Substitutions in a minibinder against a Chelativorans DUF982 protein

The target is a DUF982 domain-containing protein from an unclassified Chelativorans.

Target sequence: MNEEQSVQSCFETPVRVAARPGKVREIASPQQAFDFLRTCPVQEGPIYESALEACFTATYDDTAVEDAWRGLKAFAKAHGFLA

Starting binder: PSVREYIKRLRDVSKKLERDEEVDEEEVIELLKEVLEYLEKNADKLPEPVLFYLEFQVNRLMRELKKKGGSRKAIELLEEIRDEIRKAEEAKAQ

Here is the predicted structure of the unmutated complex.
């Protein structure tokens, strides 16, 4: 069951992140953003919580896609994960 | 009610506590009993990313309740809910 994956909701500009040395990932969708945050070495604080919520919401609500993109970028910038 | 609605209701309680707004403890306890019953019946059907986010909200609410000296009953229910979530996560990891 279930839903495989909604791929309609993609970021217009992917976010490049590197939470591990030398390992750059390109995050192009809310689902990919949520998966990054779910496995990220930093999982605490209000910026993380805001990003996680926006990205989760955007996996089923297209109106949240812009907030997810901004939240992911803000989180990655705050922690030096932008590549 | 869907798991997404329960997640939203849990988050709303956490946000009220974070803002020092009053929460009705009996309504919170009733919500937690509903969530526990839902998970006992449905946790095996939930995708791992949803289980992760649900556990995140449970931990967030538990933190806020402990900080405010909240109901022991609510904290006990949250611990049971977390145990159900972790059991489902472990079953998927095999």
């Amino acid at each position: 069951m279930n839903e495989e994956q909604s791929v309609q909701s993609c970021f217009e500009t992917p976010v490049r992140v590197a939470a591990r040395p030398g390992k750059v990932r390109e995050i192009a969708s809310p689902q990919q953003a949520f998966d990054f945050l779910r496995t990220c070495p930093v999982q605490e604080g209000p910026i993380y919580e805001s990003a996680l919520e926006a990205c989760f919401t955007a996996t089923y609500d297209d109106t949240a896609v812009e907030d997810a993109w901004r939240g992911l970028k803000a989180f990655a910038k705050a922690h030096g994960f932008l590549a | 009610p869907s798991v997404r609605e329960y997640i939203k209701r849990l988050r709303d309680v956490s946000k009220k506590l974070e803002r020092d707004e009053e929460v009705d403890e009996e309504e919170v306890i009733e919500l937690l009993k509903e969530v526990l019953e839902y998970l006992e019946k449905n946790a095996d059907k939930l995708p791992e990313p949803v289980l992760f986010y649900l556990e995140f909200q449970v931990n967030r609410l538990m933190r806020e309740l402990k900080k405010k000296g909240g109901s022991r009953k609510a904290i006990e229910l949250l611990e049971e809910i977390r145990d159900e979530i972790r059991k489902a996560e472990e079953a998927k990891a095999q």

None of these binders has been made or assayed; all structures and binding effects are computed predictions.

The first mutant carries I7A, F52Y and F56S. In the starting binder, which serves as the reference, Ile7 rests on target Phe56, binder Phe52 on target Arg38, Gln43 and Leu52, and binder Phe56 on target Glu49 and Leu52. Following these substitutions, the binder is predicted to bind less tightly. It cannot be placed reliably on the target, so its contacts are unknown. Shrinking two hydrophobic side chains probably costs packing, though no single substitution can be blamed.

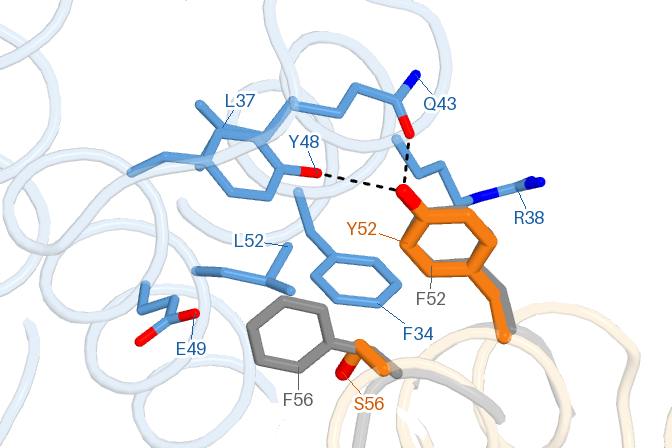
F52Y and F56S near target Phe34, Arg38, Gln43, Glu49 and Leu52, with old side chains gray, new ones orange and target residues blue. Dashes in these pictures mark polar contacts in a single prediction; some don't hold up in repeat predictions, and the text doesn't count them.

F52I and R63A replace the binder ring that meets target Arg38, Gln43 and Leu52, and the arginine that forms a salt bridge with target Glu49. The prediction flags a large loss of affinity. Again no dependable arrangement emerges, but alanine cannot form the bridge, and branched isoleucine may be a poor substitute for a flat ring.

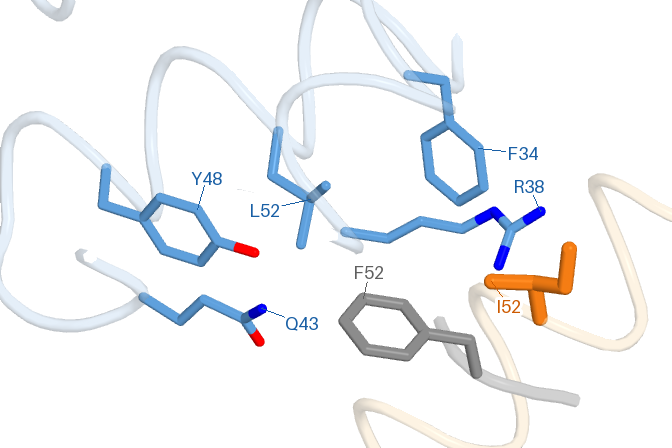
F52I among target Phe34, Arg38, Gln43, Tyr48 and Leu52.

S2T and M62I alter the binder's N-terminal loop and third helix, at residues with no lasting target contact. With both built in, the target is expected to find the binder a tighter partner. Neither new residue engages the target, so contacts do not explain the gain. This mutant becomes the reference.

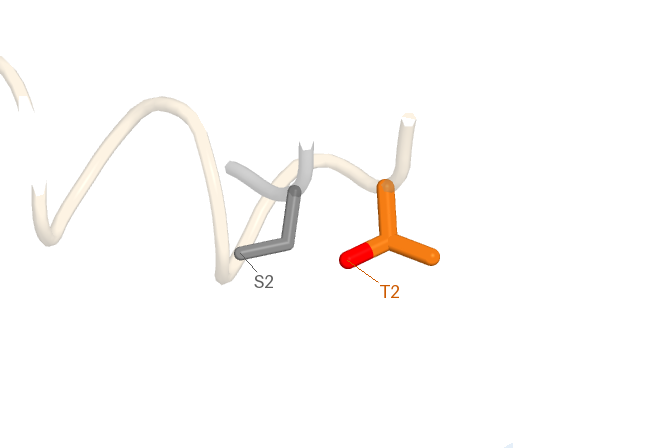
S2T, with no target residue close enough to draw.

I7M and F56Y change binder Ile7, which lies against target Phe56 from the first helix, and binder Phe56, which covers target Glu49 and Leu52 from the third. Put simply, the pair makes the modelled binder stick far less tightly. Methionine still meets target Phe56, while tyrosine keeps the old partners, reaches target Tyr48 and hydrogen-bonds to target Glu49. These contacts leave the loss unexplained, although ordering a flexible methionine or stripping water from a hydroxyl could be costly.

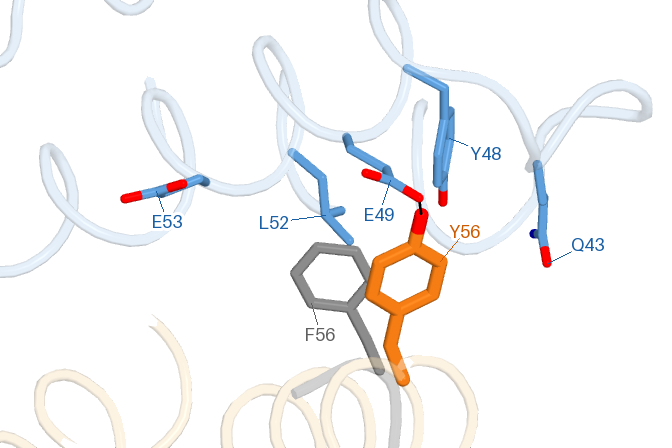
F56Y beside target Gln43, Tyr48, Glu49, Leu52 and Glu53.

K67R exchanges a lysine in the binder's third helix that has no regular target partner. This variant is predicted to bind more tightly than the reference, and it is carried forward. The arginine keeps the positive charge and likewise makes no persistent contact, so any benefit is presumably indirect.

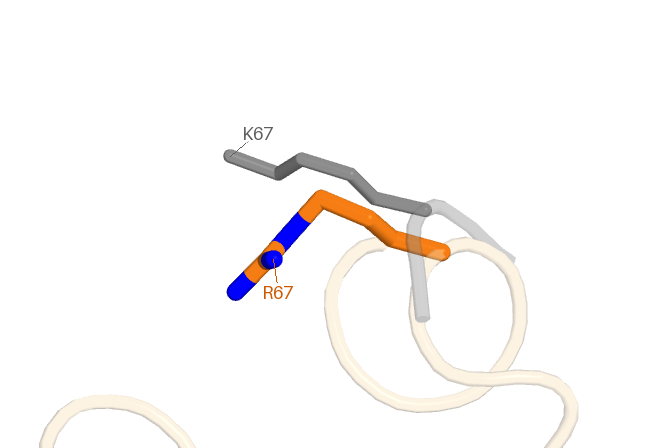
K67R, with no target residue within drawing range.

R4Y, E48R and F52I come together. Binder Arg4 leans on target Tyr60, binder Glu48 grazes target Arg38, and binder Phe52 meets target Arg38, Gln43 and Leu52. Following these changes, computed binding is much weaker. The tyrosine spans target Phe56 and Tyr60, the new arginine finds no partner, and the isoleucine touches target Phe34 and Arg38 but misses Gln43 and Leu52. Elsewhere, binder Glu18 approaches the like-charged target Glu49. Losing the ring and placing a positive charge near target Arg38 may both contribute.

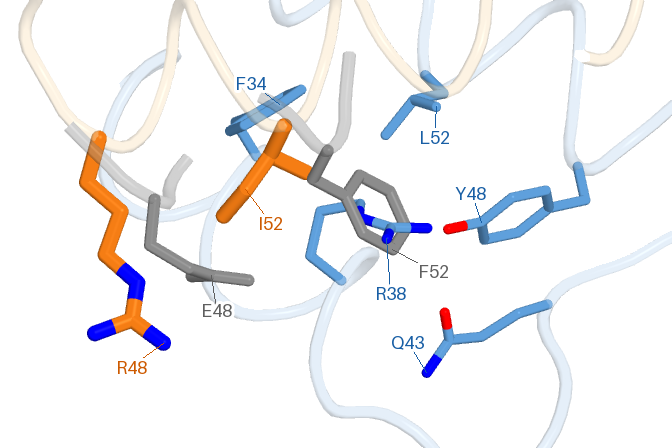
F52I and E48R near target Phe34, Arg38, Gln43, Tyr48 and Leu52.

R63A now appears alone, replacing the binder arginine paired with target Glu49. The flag here is a predicted drop in affinity. Alanine has neither the charge nor the reach to keep that salt bridge, which suggests that the pairing helps hold the complex together.

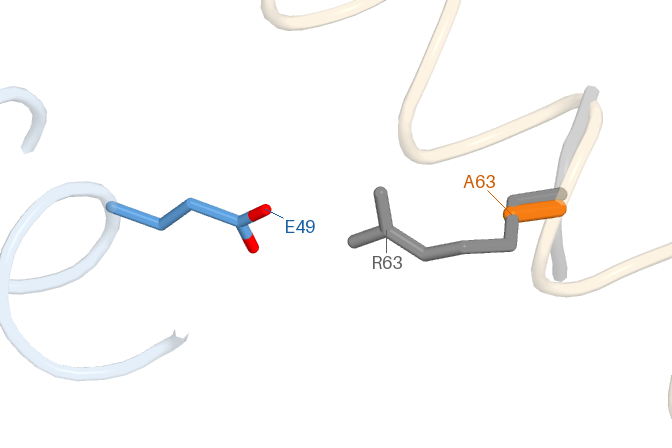
R63A opposite target Glu49.

The next mutant combines K8R, F52N and Y53F. Binder Lys8 has no settled contact, binder Phe52 touches target Arg38, Gln43 and Leu52, and binder Tyr53 sits among target Phe34, Leu52, Glu53 and Phe56. If all three are introduced, the target is expected to find a far looser partner. Binder Arg8 stays free and Phe53 keeps the tyrosine's neighbours, but the asparagine reaches only target Phe34 and Arg38, and the binder shifts. A small polar amide probably suits this partly hydrophobic site poorly, although its effect is not isolated.

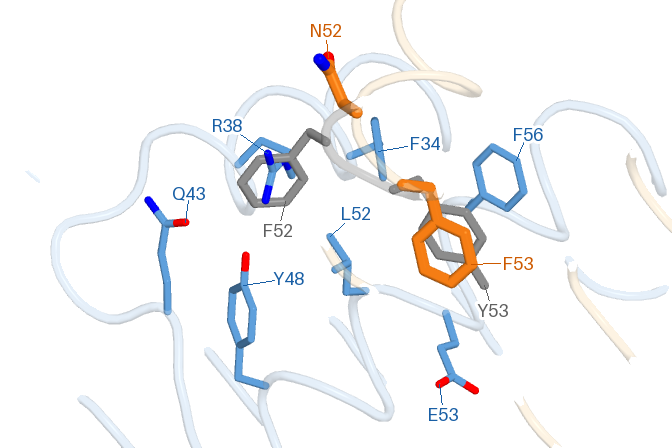
Y53F and F52N with target Phe34, Arg38, Leu52, Glu53 and Phe56.

P47N, P49T and L54A cluster around the start of the binder's third helix. Pro49 rests against target Arg38, while binder Pro47 and Leu54 lack stable target contacts. In short, the set makes the binder stick more tightly in the prediction, and it becomes the reference. The threonine hydrogen-bonds to target Gln31 and lies against target Phe34 and Phe56; the other two make no lasting contact. As the binder resettles, its Arg4 gains target Phe56, its Ile7 loses that contact, and its Phe52 trades target Gln43 for Phe34. Threonine's hydroxyl and methyl groups plausibly suit this mixed surface, but removing two prolines may also let the backbone adjust.

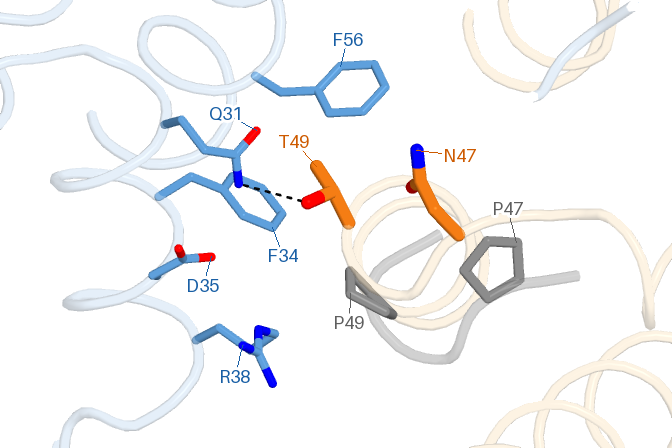
P49T and P47N near target Gln31, Phe34, Asp35, Arg38 and Phe56.

Y38F, F52L and R63V follow. Binder Tyr38, in the second helix, has no fixed target partner; binder Phe52 now meets target Phe34, Arg38 and Leu52; and binder Arg63 pairs with target Glu49. This variant is computed to bind far less tightly than the reference. Leucine retains only target Phe34, valine gives up the salt bridge, and binder Phe38 remains unengaged. Reduced packing and the missing charge pair probably compound each other.

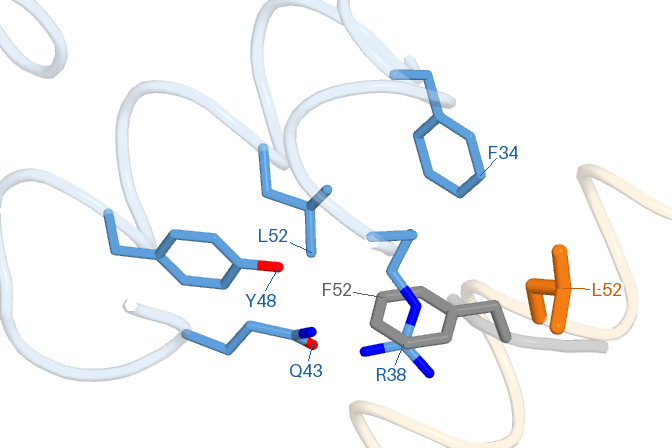
F52L among target Phe34, Arg38, Gln43, Tyr48 and Leu52.

P1M and F52Y alter the binder's first residue, which has no regular target contact, and its ring against target Phe34, Arg38 and Leu52. Following the pair, binding is predicted to be much weaker. Methionine finds no partner. Tyrosine keeps target Phe34 and Arg38 and hydrogen-bonds to target Gln43, but loses Leu52, so accommodating the hydroxyl may displace the ring.

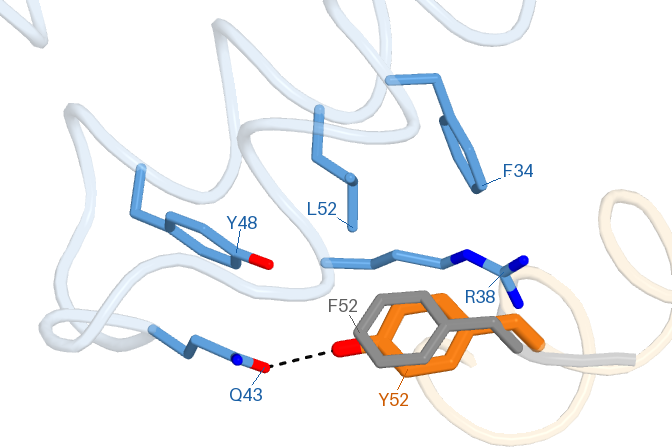
F52Y beside target Phe34, Arg38, Gln43, Tyr48 and Leu52.

F52Y by itself adds a hydroxyl to that same ring, which touches target Phe34, Arg38 and Leu52. The calculation flags an affinity loss, though a smaller one than with P1M included. The tyrosine retains all those neighbours and hydrogen-bonds to target Gln43 and Tyr48. The new bonds may fail to repay the cost of taking polar groups out of water.

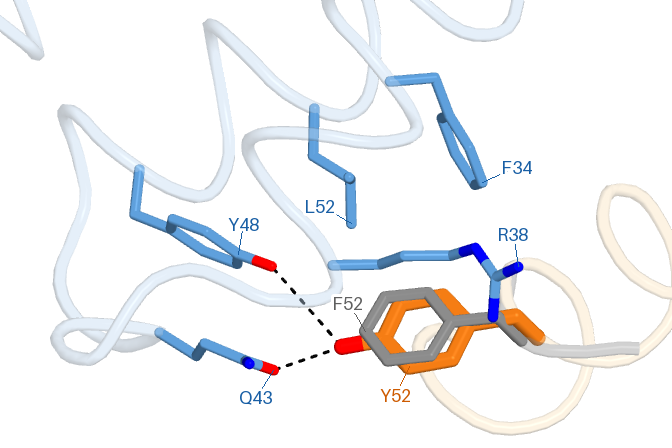
F52Y alone, with target Phe34, Arg38, Gln43, Tyr48 and Leu52.

K15R and R19N change residues in the binder's first helix that have no sustained hold on the target. With these engineered in, the target is expected to find an essentially unchanged partner, and the reference stands. Binder Arg15 forms a salt bridge with target Glu53, while binder Asn19 stays free. That glutamate already pairs with binder Arg11, so another partner may add little.

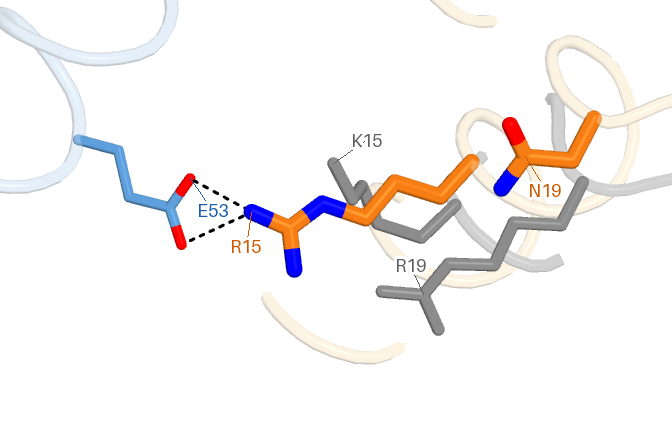
K15R and R19N with target Glu53.

V3G and E80M lie in the binder's first and fourth helices, where neither original residue consistently meets the target. Put simply, they make the modelled binder stick less tightly. Neither replacement gains a contact, although binder Lys15 now pairs with target Glu53. The interface offers no clear cause; glycine may destabilize the start of the helix.

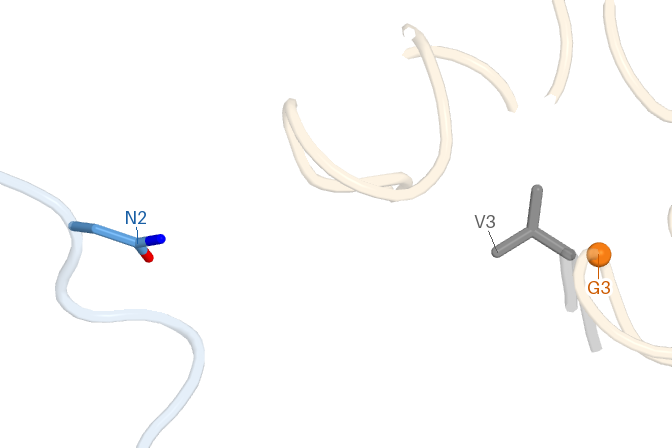
V3G near target Asn2.

Y38H replaces the binder's second-helix tyrosine, which has no enduring target contact. The variant is predicted to bind about as tightly as the reference and is not retained. Histidine is equally unengaged, consistent with a position that matters little to recognition.

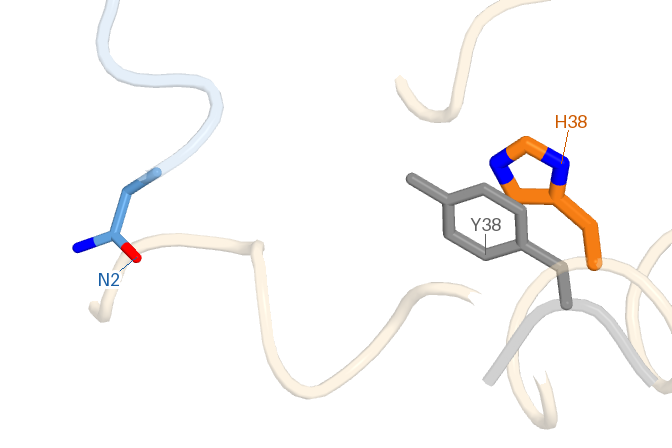
Y38H near target Asn2.

R11M, Q57N and R63H arrive together. Binder Arg11 lies along target Glu53 and forms a salt bridge with it, binder Gln57 has no regular partner, and binder Arg63 bridges to target Glu49. Following these substitutions, the binder is expected to hold less tightly. Methionine still touches target Glu53 but has no charge, and neither asparagine nor histidine engages the target. Binder Lys15 pairs with target Glu53, apparently without making up for the lost bridges.

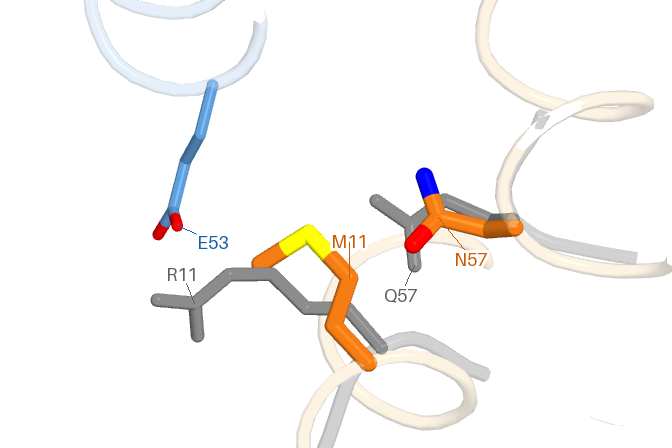
R11M and Q57N with target Glu53.

R4I, K45Q and L46M affect binder Arg4, which rests on target Phe56 and Tyr60, binder Lys45, which has no stable contact, and binder Leu46, which brushes target Glu3 from a loop. The prediction flags little change in affinity, and the reference stays. Isoleucine meets the same aromatic pair, while the other replacements remain free. Binder Ile7 regains target Phe56, and binder Lys15 pairs with target Glu53. Position 4 may therefore serve more through its hydrocarbon surface than its charge, though offsetting effects are possible.

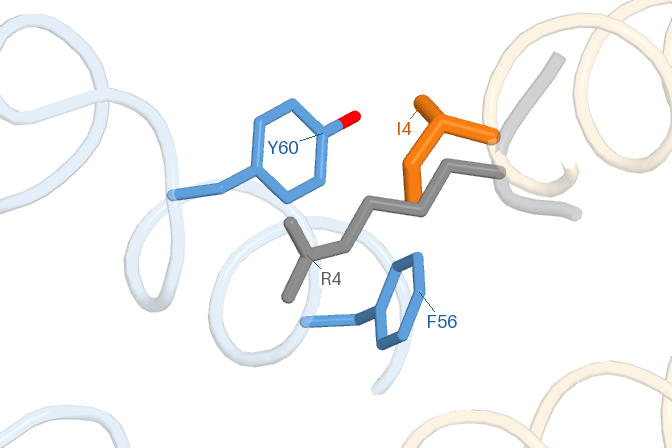
R4I against target Phe56 and Tyr60.

The best design overall carries S2T, P47N, P49T, L54A, M62I and K67R. It is predicted to bind far better than the starting binder, through a confidently modelled interface.

Final binder: PTVREYIKRLRDVSKKLERDEEVDEEEVIELLKEVLEYLEKNADKLNETVLFYAEFQVNRLIRELKRKGGSRKAIELLEEIRDEIRKAEEAKAQ

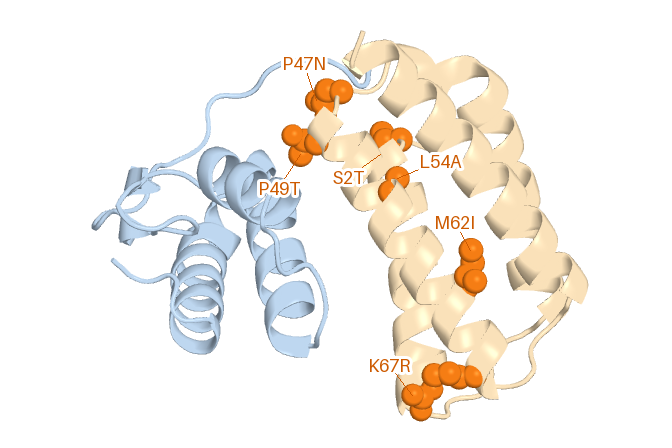
The final complex, with the target pale blue, the binder pale orange and side chains that differ from the start as orange spheres.

The predictions favor a binder helix that lays aromatic side chains across target Phe34, Leu52 and Phe56, as binder Phe52, Tyr53 and Phe56 do together. Phenylalanine at binder position 52 is the clearest preference: tyrosine alone fares worse, as does every combination containing isoleucine, leucine or asparagine there. The case for binder Tyr53 and Phe56 rests on combined substitutions, as does that for a threonine at binder position 49 reaching target Gln31. At binder position 4, either arginine or isoleucine appears able to cover target Phe56 and Tyr60.

Around this patch, the predictions favor complementary charges. In the final model, binder Arg60 and Arg63 pair with target Glu49, binder Arg11 with target Glu53, and binder Glu48 with target Arg38; only Arg63 is supported by a single substitution. Changes away from the interface, such as K67R, can also improve predicted binding. The things to avoid are shrinking the central rings, removing the established salt bridges, and adding hydroxyls to the interface phenylalanines on the assumption that more hydrogen bonds must help.